Side-chain swaps in a minibinder against a CdiA-CT RNase A domain

The binder covers a surface of a bacterial CdiA-CT RNase A domain-containing protein from Bacillota that combines an exposed strand edge, a hydrophobic patch and an acidic helix.

Target sequence: MTVKEVIDQIHDNELYFDIHEAKGHAIKEHAISKEALVPKILSMHRPAPGNIKMATRFLSKENALYWIRRTVAENYQEIKNWIKKDVEAYIELSISSELITGEGIAFHTDWKNIFSVHSVVVVLHRDRNNLFYVKTAYPIAGFDDVDDILDAMEEYDS

Starting minibinder, 72 residues: MRRLLSRFELRADVKRAPGRLRRMLDRLLRLFGIEPDDDGNVVFEIVAYPDPDPKMPEIYLSIRPARPADRR

A model of the two together, with the target as the first chain:
Amino acid sequence: MTVKEVIDQIHDNELYFDIHEAKGHAIKEHAISKEALVPKILSMHRPAPGNIKMATRFLSKENALYWIRRTVAENYQEIKNWIKKDVEAYIELSISSELITGEGIAFHTDWKNIFSVHSVVVVLHRDRNNLFYVKTAYPIAGFDDVDDILDAMEEYDS
Amino acid sequence: MRRLLSRFELRADVKRAPGRLRRMLDRLLRLFGIEPDDDGNVVFEIVAYPDPDPKMPEIYLSIRPARPADRR
């Protein structure tokens, strides 16, 4: 496959779900409801010392598709180079935005202490037939989000 | 399998950090009980690991003293 073919499939709603969501789990795992965040973070392992663990969601399925497409488009050259070099079985792509990309909770917070995030990760894989697909995507905190996360954690302790 | 992250990594000189950045670093250092390196630097990372478990990823905020390999 060419990088153009992969990008075209991602931009076609029917092909996205027929190909990328069939092989991956970005929408089904990360375009979840607010109420699903707490069970999700509680099912995760406890954070290692020195870490704050979090669970995030895209705001909707439509928002998740928008951010996946924007992340892929803004990383076109990196994807092209990855396909051409054919070294790594996967690539992680990211963007940051002034717009909210999703929301999350930190470990030991409840759903009332939801914080906004402004970055996205998209993970592309190639399968055994050398076909490329979106394995997963999720919103993630960036540097500018850290104060809001700490505020949410401090309100929980009080 | 741990994946290589294309994540944001910030090296910050805590001794010289201004305003909002300084206050944020002070909160993180206090939370984790971390001392900067000899040059007054720390590393802040946002780290994510895609996992075959469909509930993934685990996402971390991590802060630690800078190492020679972290200086670029």

All structures and outcomes described here were predicted rather than measured, and real binding may differ. Each variant was built on the template, meaning the best design so far. Swapped residues belong to the binder, and their contact partners to the target.

The first variant, p.Phe32Val, replaced a helix residue that lay against target Gly50, Asn51 and Ile52. The modelled interface deteriorated, and the binder could not be placed reliably. Valine was probably too short to cover this stretch as the ring had.

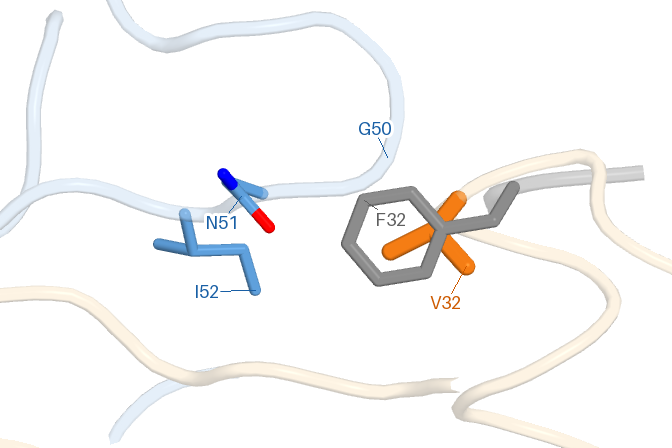
The p.Phe32Val swap overlaid on the template's pose, with the old side chain gray, the new one orange and target Gly50, Asn51 and Ile52 blue. The close-ups each come from a single predicted structure, whose polar contacts are dashed; a bond that most other predictions lack is treated as absent in the text.

In p.Arg3Glu + p.Arg7Glu, loop residue Arg3 had grazed target Tyr90, and Arg7 on the first strand had hydrogen-bonded to Ser94. The modelled interface deteriorated, leaving no dependable pose. Either charge reversal could have been responsible.

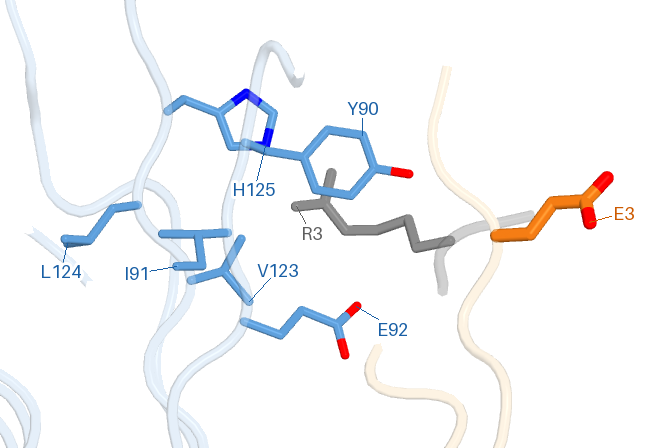
The p.Arg3Glu swap overlaid on the template's pose, near target Tyr90 and Glu92.

The helix swaps p.Arg27Glu + p.Leu28Phe altered two residues touching target Leu150, with Arg27 also forming salt bridges to Asp147, Asp151 and Glu154. Here the modelled interface deteriorated, and the binder's placement became uncertain. Repulsion between glutamate and the acidic helix was a plausible cause, although the bulkier phenylalanine may have contributed.

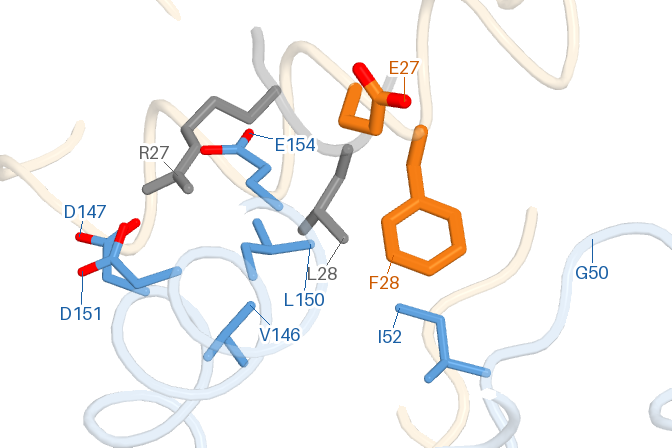
The p.Arg27Glu + p.Leu28Phe swaps overlaid on the template's pose, facing target Asp147, Leu150, Asp151 and Glu154.

With p.Leu10Val, a first-strand residue resting on target Phe143 was shortened. The modelled interface held level, and the template was kept. Valine only brushed the ring, suggesting that close packing here mattered little.

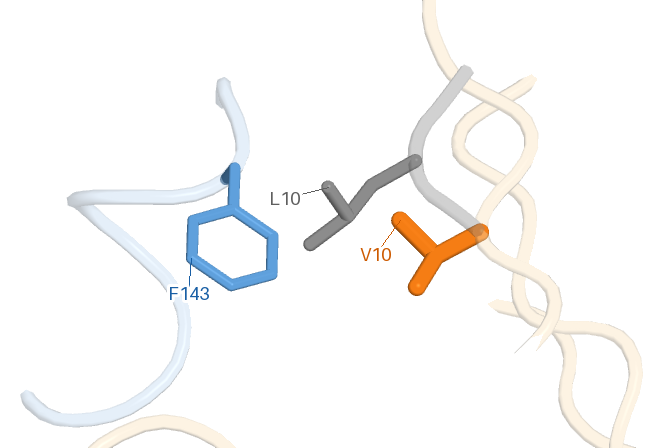
The p.Leu10Val swap beside target Phe143.

On the second strand, p.Ile46Val trimmed a side chain seated against target Ile140, Ala141 and Gly142. The modelled interface deteriorated, and no convincing pose emerged. The missing methyl group may have been needed for a close fit.

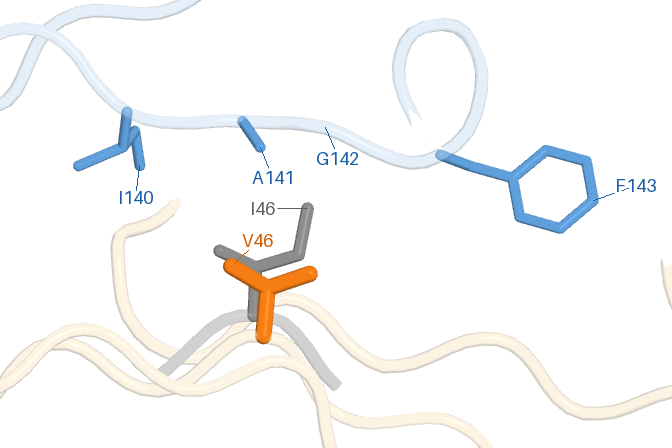
The p.Ile46Val swap with target Ile140 through Phe143.

On the same strand, p.Phe44Val removed a ring that touched target Phe143 and Val146. The modelled interface improved greatly, and this variant became the template. Valine kept only the Phe143 contact; binder Ile46 now reached that residue too, while binder Leu21 and Met24 lost it. The smaller, strand-favoring side chain may have relieved crowding around the target's ring.

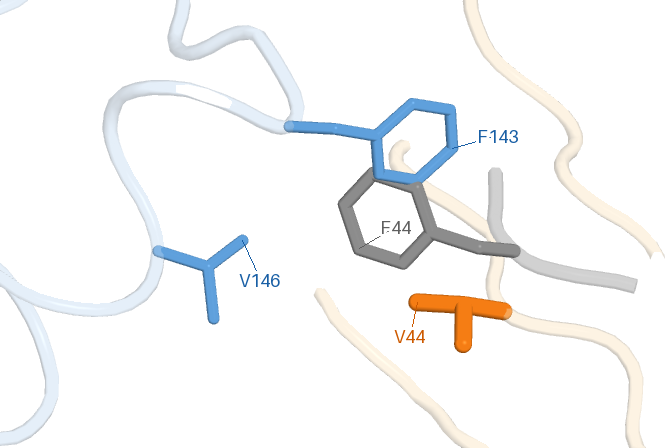
The p.Phe44Val swap with target Phe143 and Val146.

Next, p.Leu28Tyr enlarged a helix residue lying on target Val146 and Leu150. The modelled interface was about as good as before, and the swap was not retained. Tyrosine touched Ile52 and Leu150 and hydrogen-bonded to the Gly50 backbone, gains perhaps offset by binder Phe32 and Tyr60 leaving target Asn51.

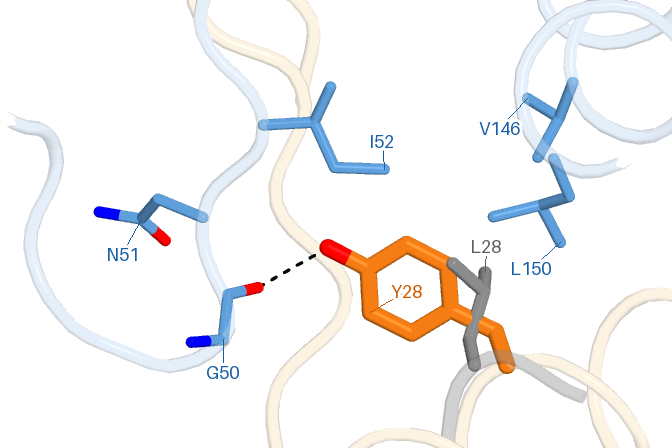
The p.Leu28Tyr swap among target Gly50, Ile52, Val146 and Leu150.

The variant p.Leu5Arg + p.Ile59Leu changed a loop residue touching target Glu92 and a third-strand residue that paired with the Met54 backbone and contacted Met54, Tyr138 and Ile140. The modelled interface neither improved nor deteriorated, so the template stood. Arginine added a salt bridge to Glu92, while leucine preserved the pairing and exchanged Ile140 for Thr56, apparently for no net benefit.

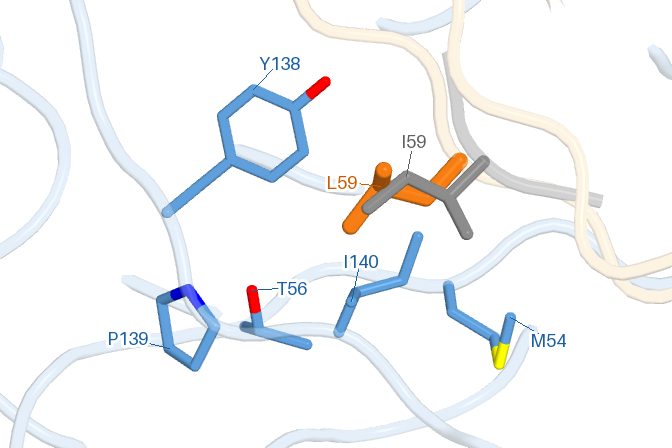
The p.Ile59Leu swap near target Met54, Thr56, Tyr138 and Ile140.

In p.Glu9Arg + p.Tyr60Val, Glu9 on the first strand had skimmed target Phe143, and Tyr60 on the third had lain across Pro47, Asn51 and Lys53. The modelled interface improved, and both swaps were carried forward. Arginine stayed peripheral, valine retained Asn51, and binder Ile59 gained target Thr56. A beta-branched valine may have steadied the pairing strand, but neither swap was tested alone.

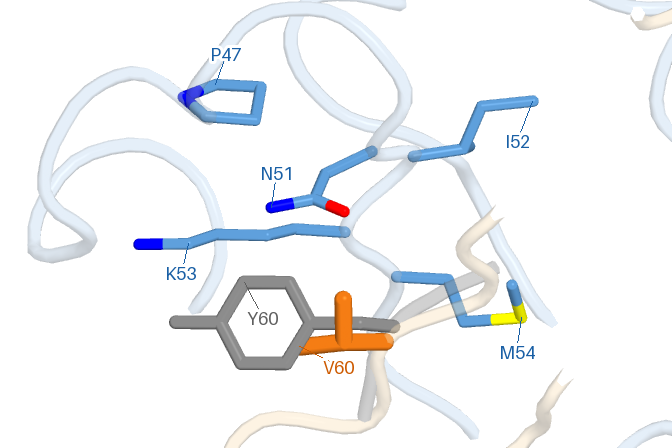
The p.Tyr60Val swap with target Pro47, Asn51 and Lys53.

The pair p.Lys55His + p.Glu58Ile followed. Loop residue Lys55 had touched target His25 and Glu29 and made a backbone hydrogen bond to His30; third-strand Glu58 had contacted Met44 and formed a salt bridge with Lys53. The modelled interface improved, giving a new template. Histidine lay against Ile27 and His30, and isoleucine against Met44 and Lys53. Binder Pro54 gained a backbone hydrogen bond to target Thr136, and binder Met56 reached Leu37 and Ala55. A better-seated loop may have outweighed the lost salt bridge.

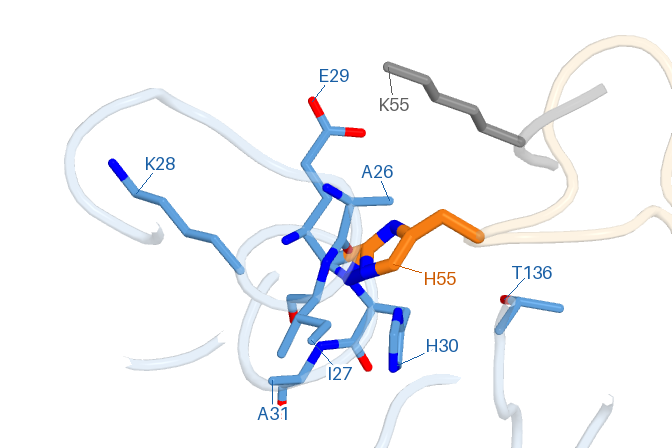
The p.Lys55His swap near target Ile27, Glu29, His30 and Thr136.

In p.Ala48Gly + p.Leu61Pro, second-strand Ala48 had touched target Tyr138, while third-strand Leu61 had paired with the Ile52 backbone and contacted Ile52 and Val146. The modelled interface deteriorated sharply, with no reliable placement. Proline lacks the amide hydrogen used in strand pairing and probably disrupted it, while glycine may have loosened its own strand.

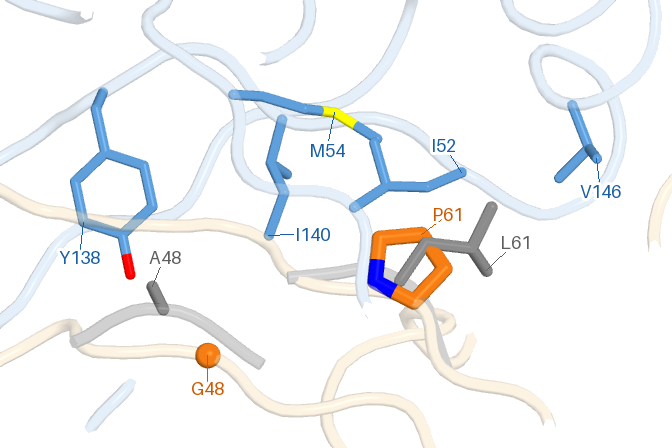
The p.Ala48Gly + p.Leu61Pro swaps with target Ile52, Tyr138 and Val146.

The swaps p.Met24Leu + p.Ile46Leu involved a helix residue on target Phe143 and Val146 and the strand residue now spanning Ile140 through Phe143. A large deterioration of the modelled interface followed. Leu24 kept its partners and added Asp147, but Leu46 lost Gly142 and Phe143, and binder Phe8 and Val44 also shed contacts. Together with the earlier valine swap, this suggested that position 46 needed isoleucine's particular shape, though Leu24 could have shared the blame.

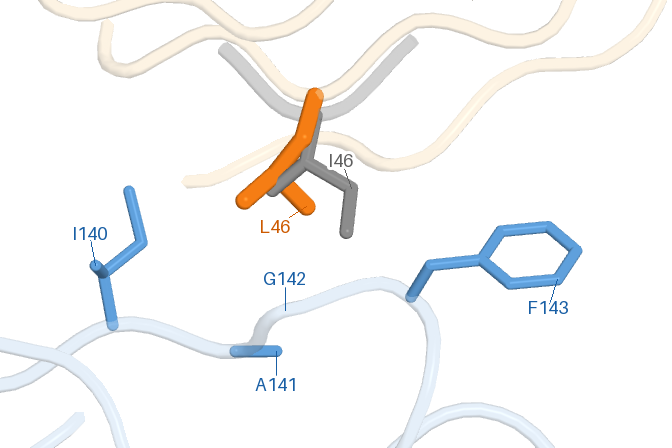
The p.Ile46Leu swap against target Ile140 through Phe143.

In the loop variant p.His55Pro + p.Met56Glu, His55 had rested on target Ile27 and His30, and Met56 on Ala36, Leu37, Lys40 and Ala55. The modelled interface deteriorated. Proline shifted to His25 and Glu29, glutamate touched His30 and formed a salt bridge with Lys40, and binder Pro54 lost its bond to target Thr136. The new charge pair may not have repaid the loss of methionine's nonpolar packing, though proline could also have distorted the loop.

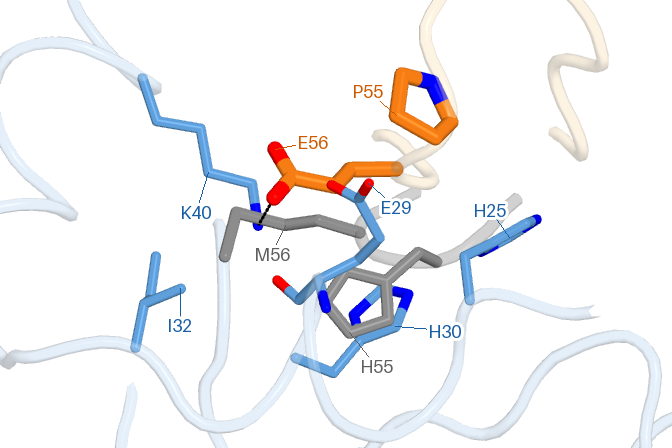
The p.His55Pro + p.Met56Glu swaps near target His25, Glu29, His30 and Lys40, with the template overlaid on the new pose.

With p.Phe8Tyr + p.Arg27Val, a hydroxyl was added to the first-strand ring covering target Ser119 and Ile140 through Phe143, and the arginine bridging to the acidic helix was replaced. The modelled interface deteriorated. Tyrosine kept the ring's contacts, whereas valine held only Leu150. Loss of the Arg27 salt bridges was the likelier cause, despite new ones from binder Arg20 and Asp51.

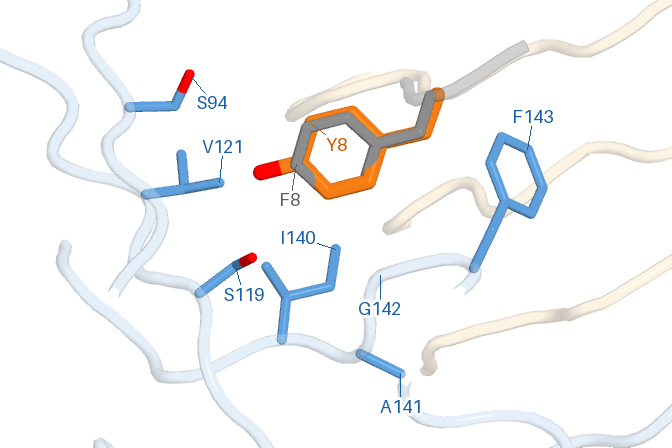
The p.Phe8Tyr swap with target Ser119 and Ile140 through Phe143.

Two loop residues changed in p.Leu4Pro + p.His55Asp: Leu4 had touched target Tyr90 and Glu92, and His55 had touched Ile27 and His30. The modelled interface fared about the same, and neither swap was kept. Proline made no lasting contact, but aspartate hydrogen-bonded to His25 and, through the backbone, to His30, which may have compensated.

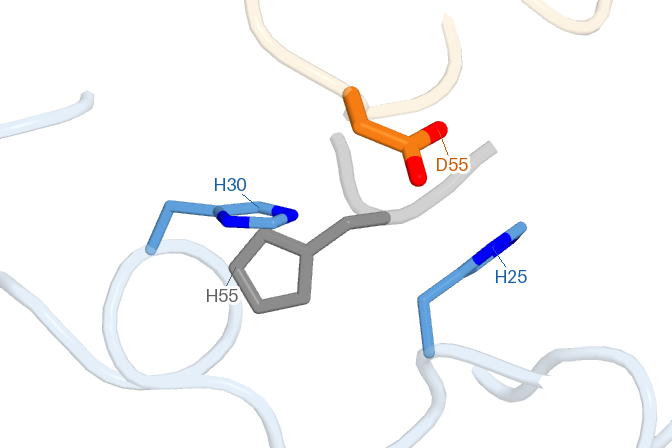
The p.His55Asp swap near target His25 and His30, with the template overlaid on the new pose.

The variant p.Phe32Leu + p.His55Pro replaced the helix ring on target Gly50 through Ile52 and the loop histidine on Ile27 and His30. The modelled interface deteriorated. Leucine lost Asn51, proline touched only His25, and binder Pro54 and Met56 released target Thr136 and Leu37, respectively. Reduced coverage at position 32, a proline-constrained loop or both may have been responsible.

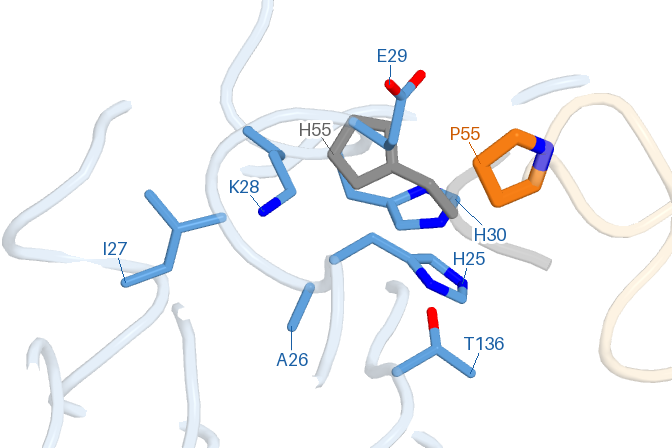
The p.His55Pro swap near target His25, Ile27, His30 and Thr136.

In p.Pro50Glu, the original loop residue had no persistent target partner. The modelled interface was essentially unchanged, and the template stayed. Glutamate merely grazed target Lys135, probably too lightly to matter.

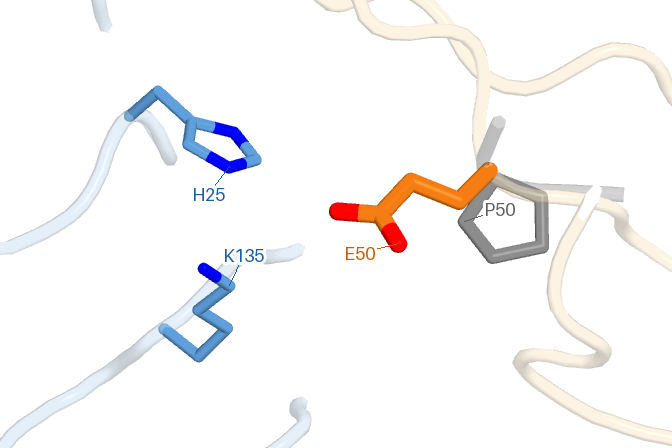
The p.Pro50Glu swap with target His25 and Lys135.

The pair p.Ile34Val + p.Ile59Val shortened a loop residue skimming target Gly50 and the pairing-strand residue on Met54, Thr56 and Ile140. The modelled interface deteriorated greatly. Val34 made no stable contact, Val59 kept its backbone pairing but lost Thr56, and binder Pro54 and Met56 lost their hydrogen bonds to target Thr136 and Lys40. Since leucine had been tolerated at position 59, reduced bulk there may have unseated the neighboring loop, although Val34 could not be ruled out.

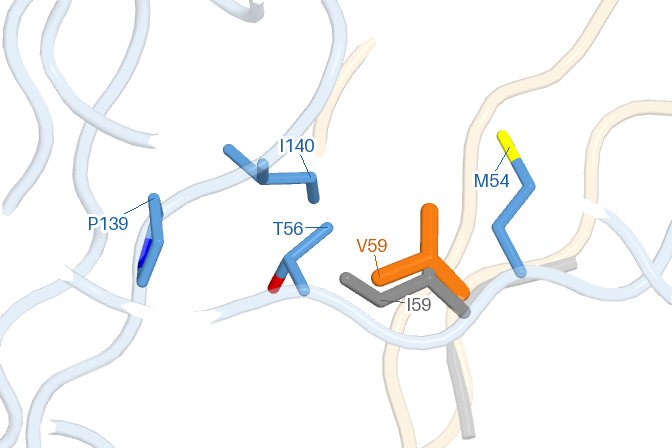
The p.Ile59Val swap with target Met54, Thr56 and Ile140.

With p.Pro57Met, a loop residue lying on target Tyr138 was replaced. The modelled interface deteriorated. Methionine kept Tyr138 and added His30, but the loop lost its hydrogen bonds to target Thr136 and Lys40 and its contact with Leu37. Proline's rigidity had probably helped hold the loop in shape.

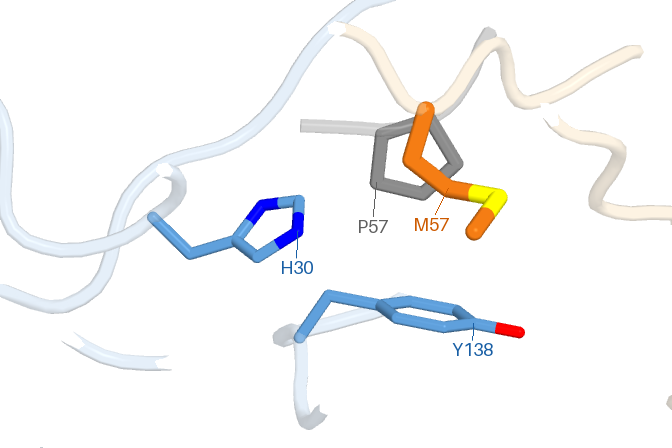
The p.Pro57Met swap with target His30 and Tyr138.

The best design overall carried p.Glu9Arg + p.Phe44Val + p.Lys55His + p.Glu58Ile + p.Tyr60Val. Its modelled interface was greatly improved over the start and was predicted with confidence.

Final sequence: MRRLLSRFRLRADVKRAPGRLRRMLDRLLRLFGIEPDDDGNVVVEIVAYPDPDPHMPIIVLSIRPARPADRR

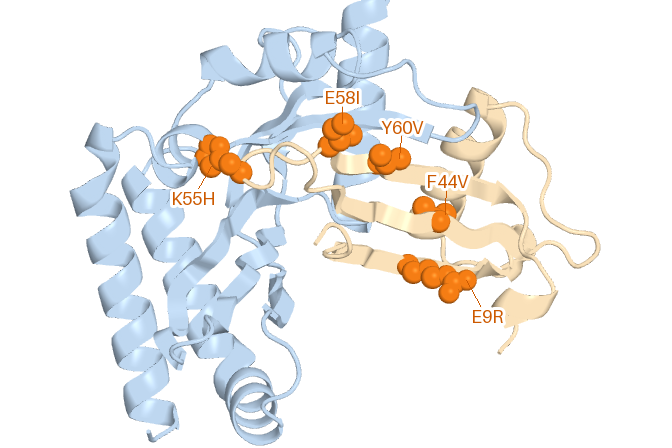
The final complex, with the target pale blue, the binder pale orange and side chains differing from the start as orange spheres.

The predictions favored a binder that paired with the target's strand edge at Gly50, Ile52 and Met54 through binder Ile63, Leu61 and Ile59, with an aromatic Phe32 alongside. Over target Ile140 through Phe143, the preferred arrangement had a ring at binder position 8, isoleucine at 46 and a compact valine at 44, the only swap shown to help on its own. The acidic helix was best met by binder Arg27, with nonpolar Met24 and Leu28 covering target Val146 and Leu150. The binder loop fared best with His55, a nonpolar Met56 and a rigid Pro57, followed by beta-branched residues at 58 and 60.

The predictions disfavored phenylalanine at binder position 44, valine at 32 or 46, and methionine at 57. With less certainty, because the swaps came in pairs, they also argued against proline at 55 or 61, leucine at 32 or 46, valine at 59, glutamate at 56 and loss of the positive charge at 27.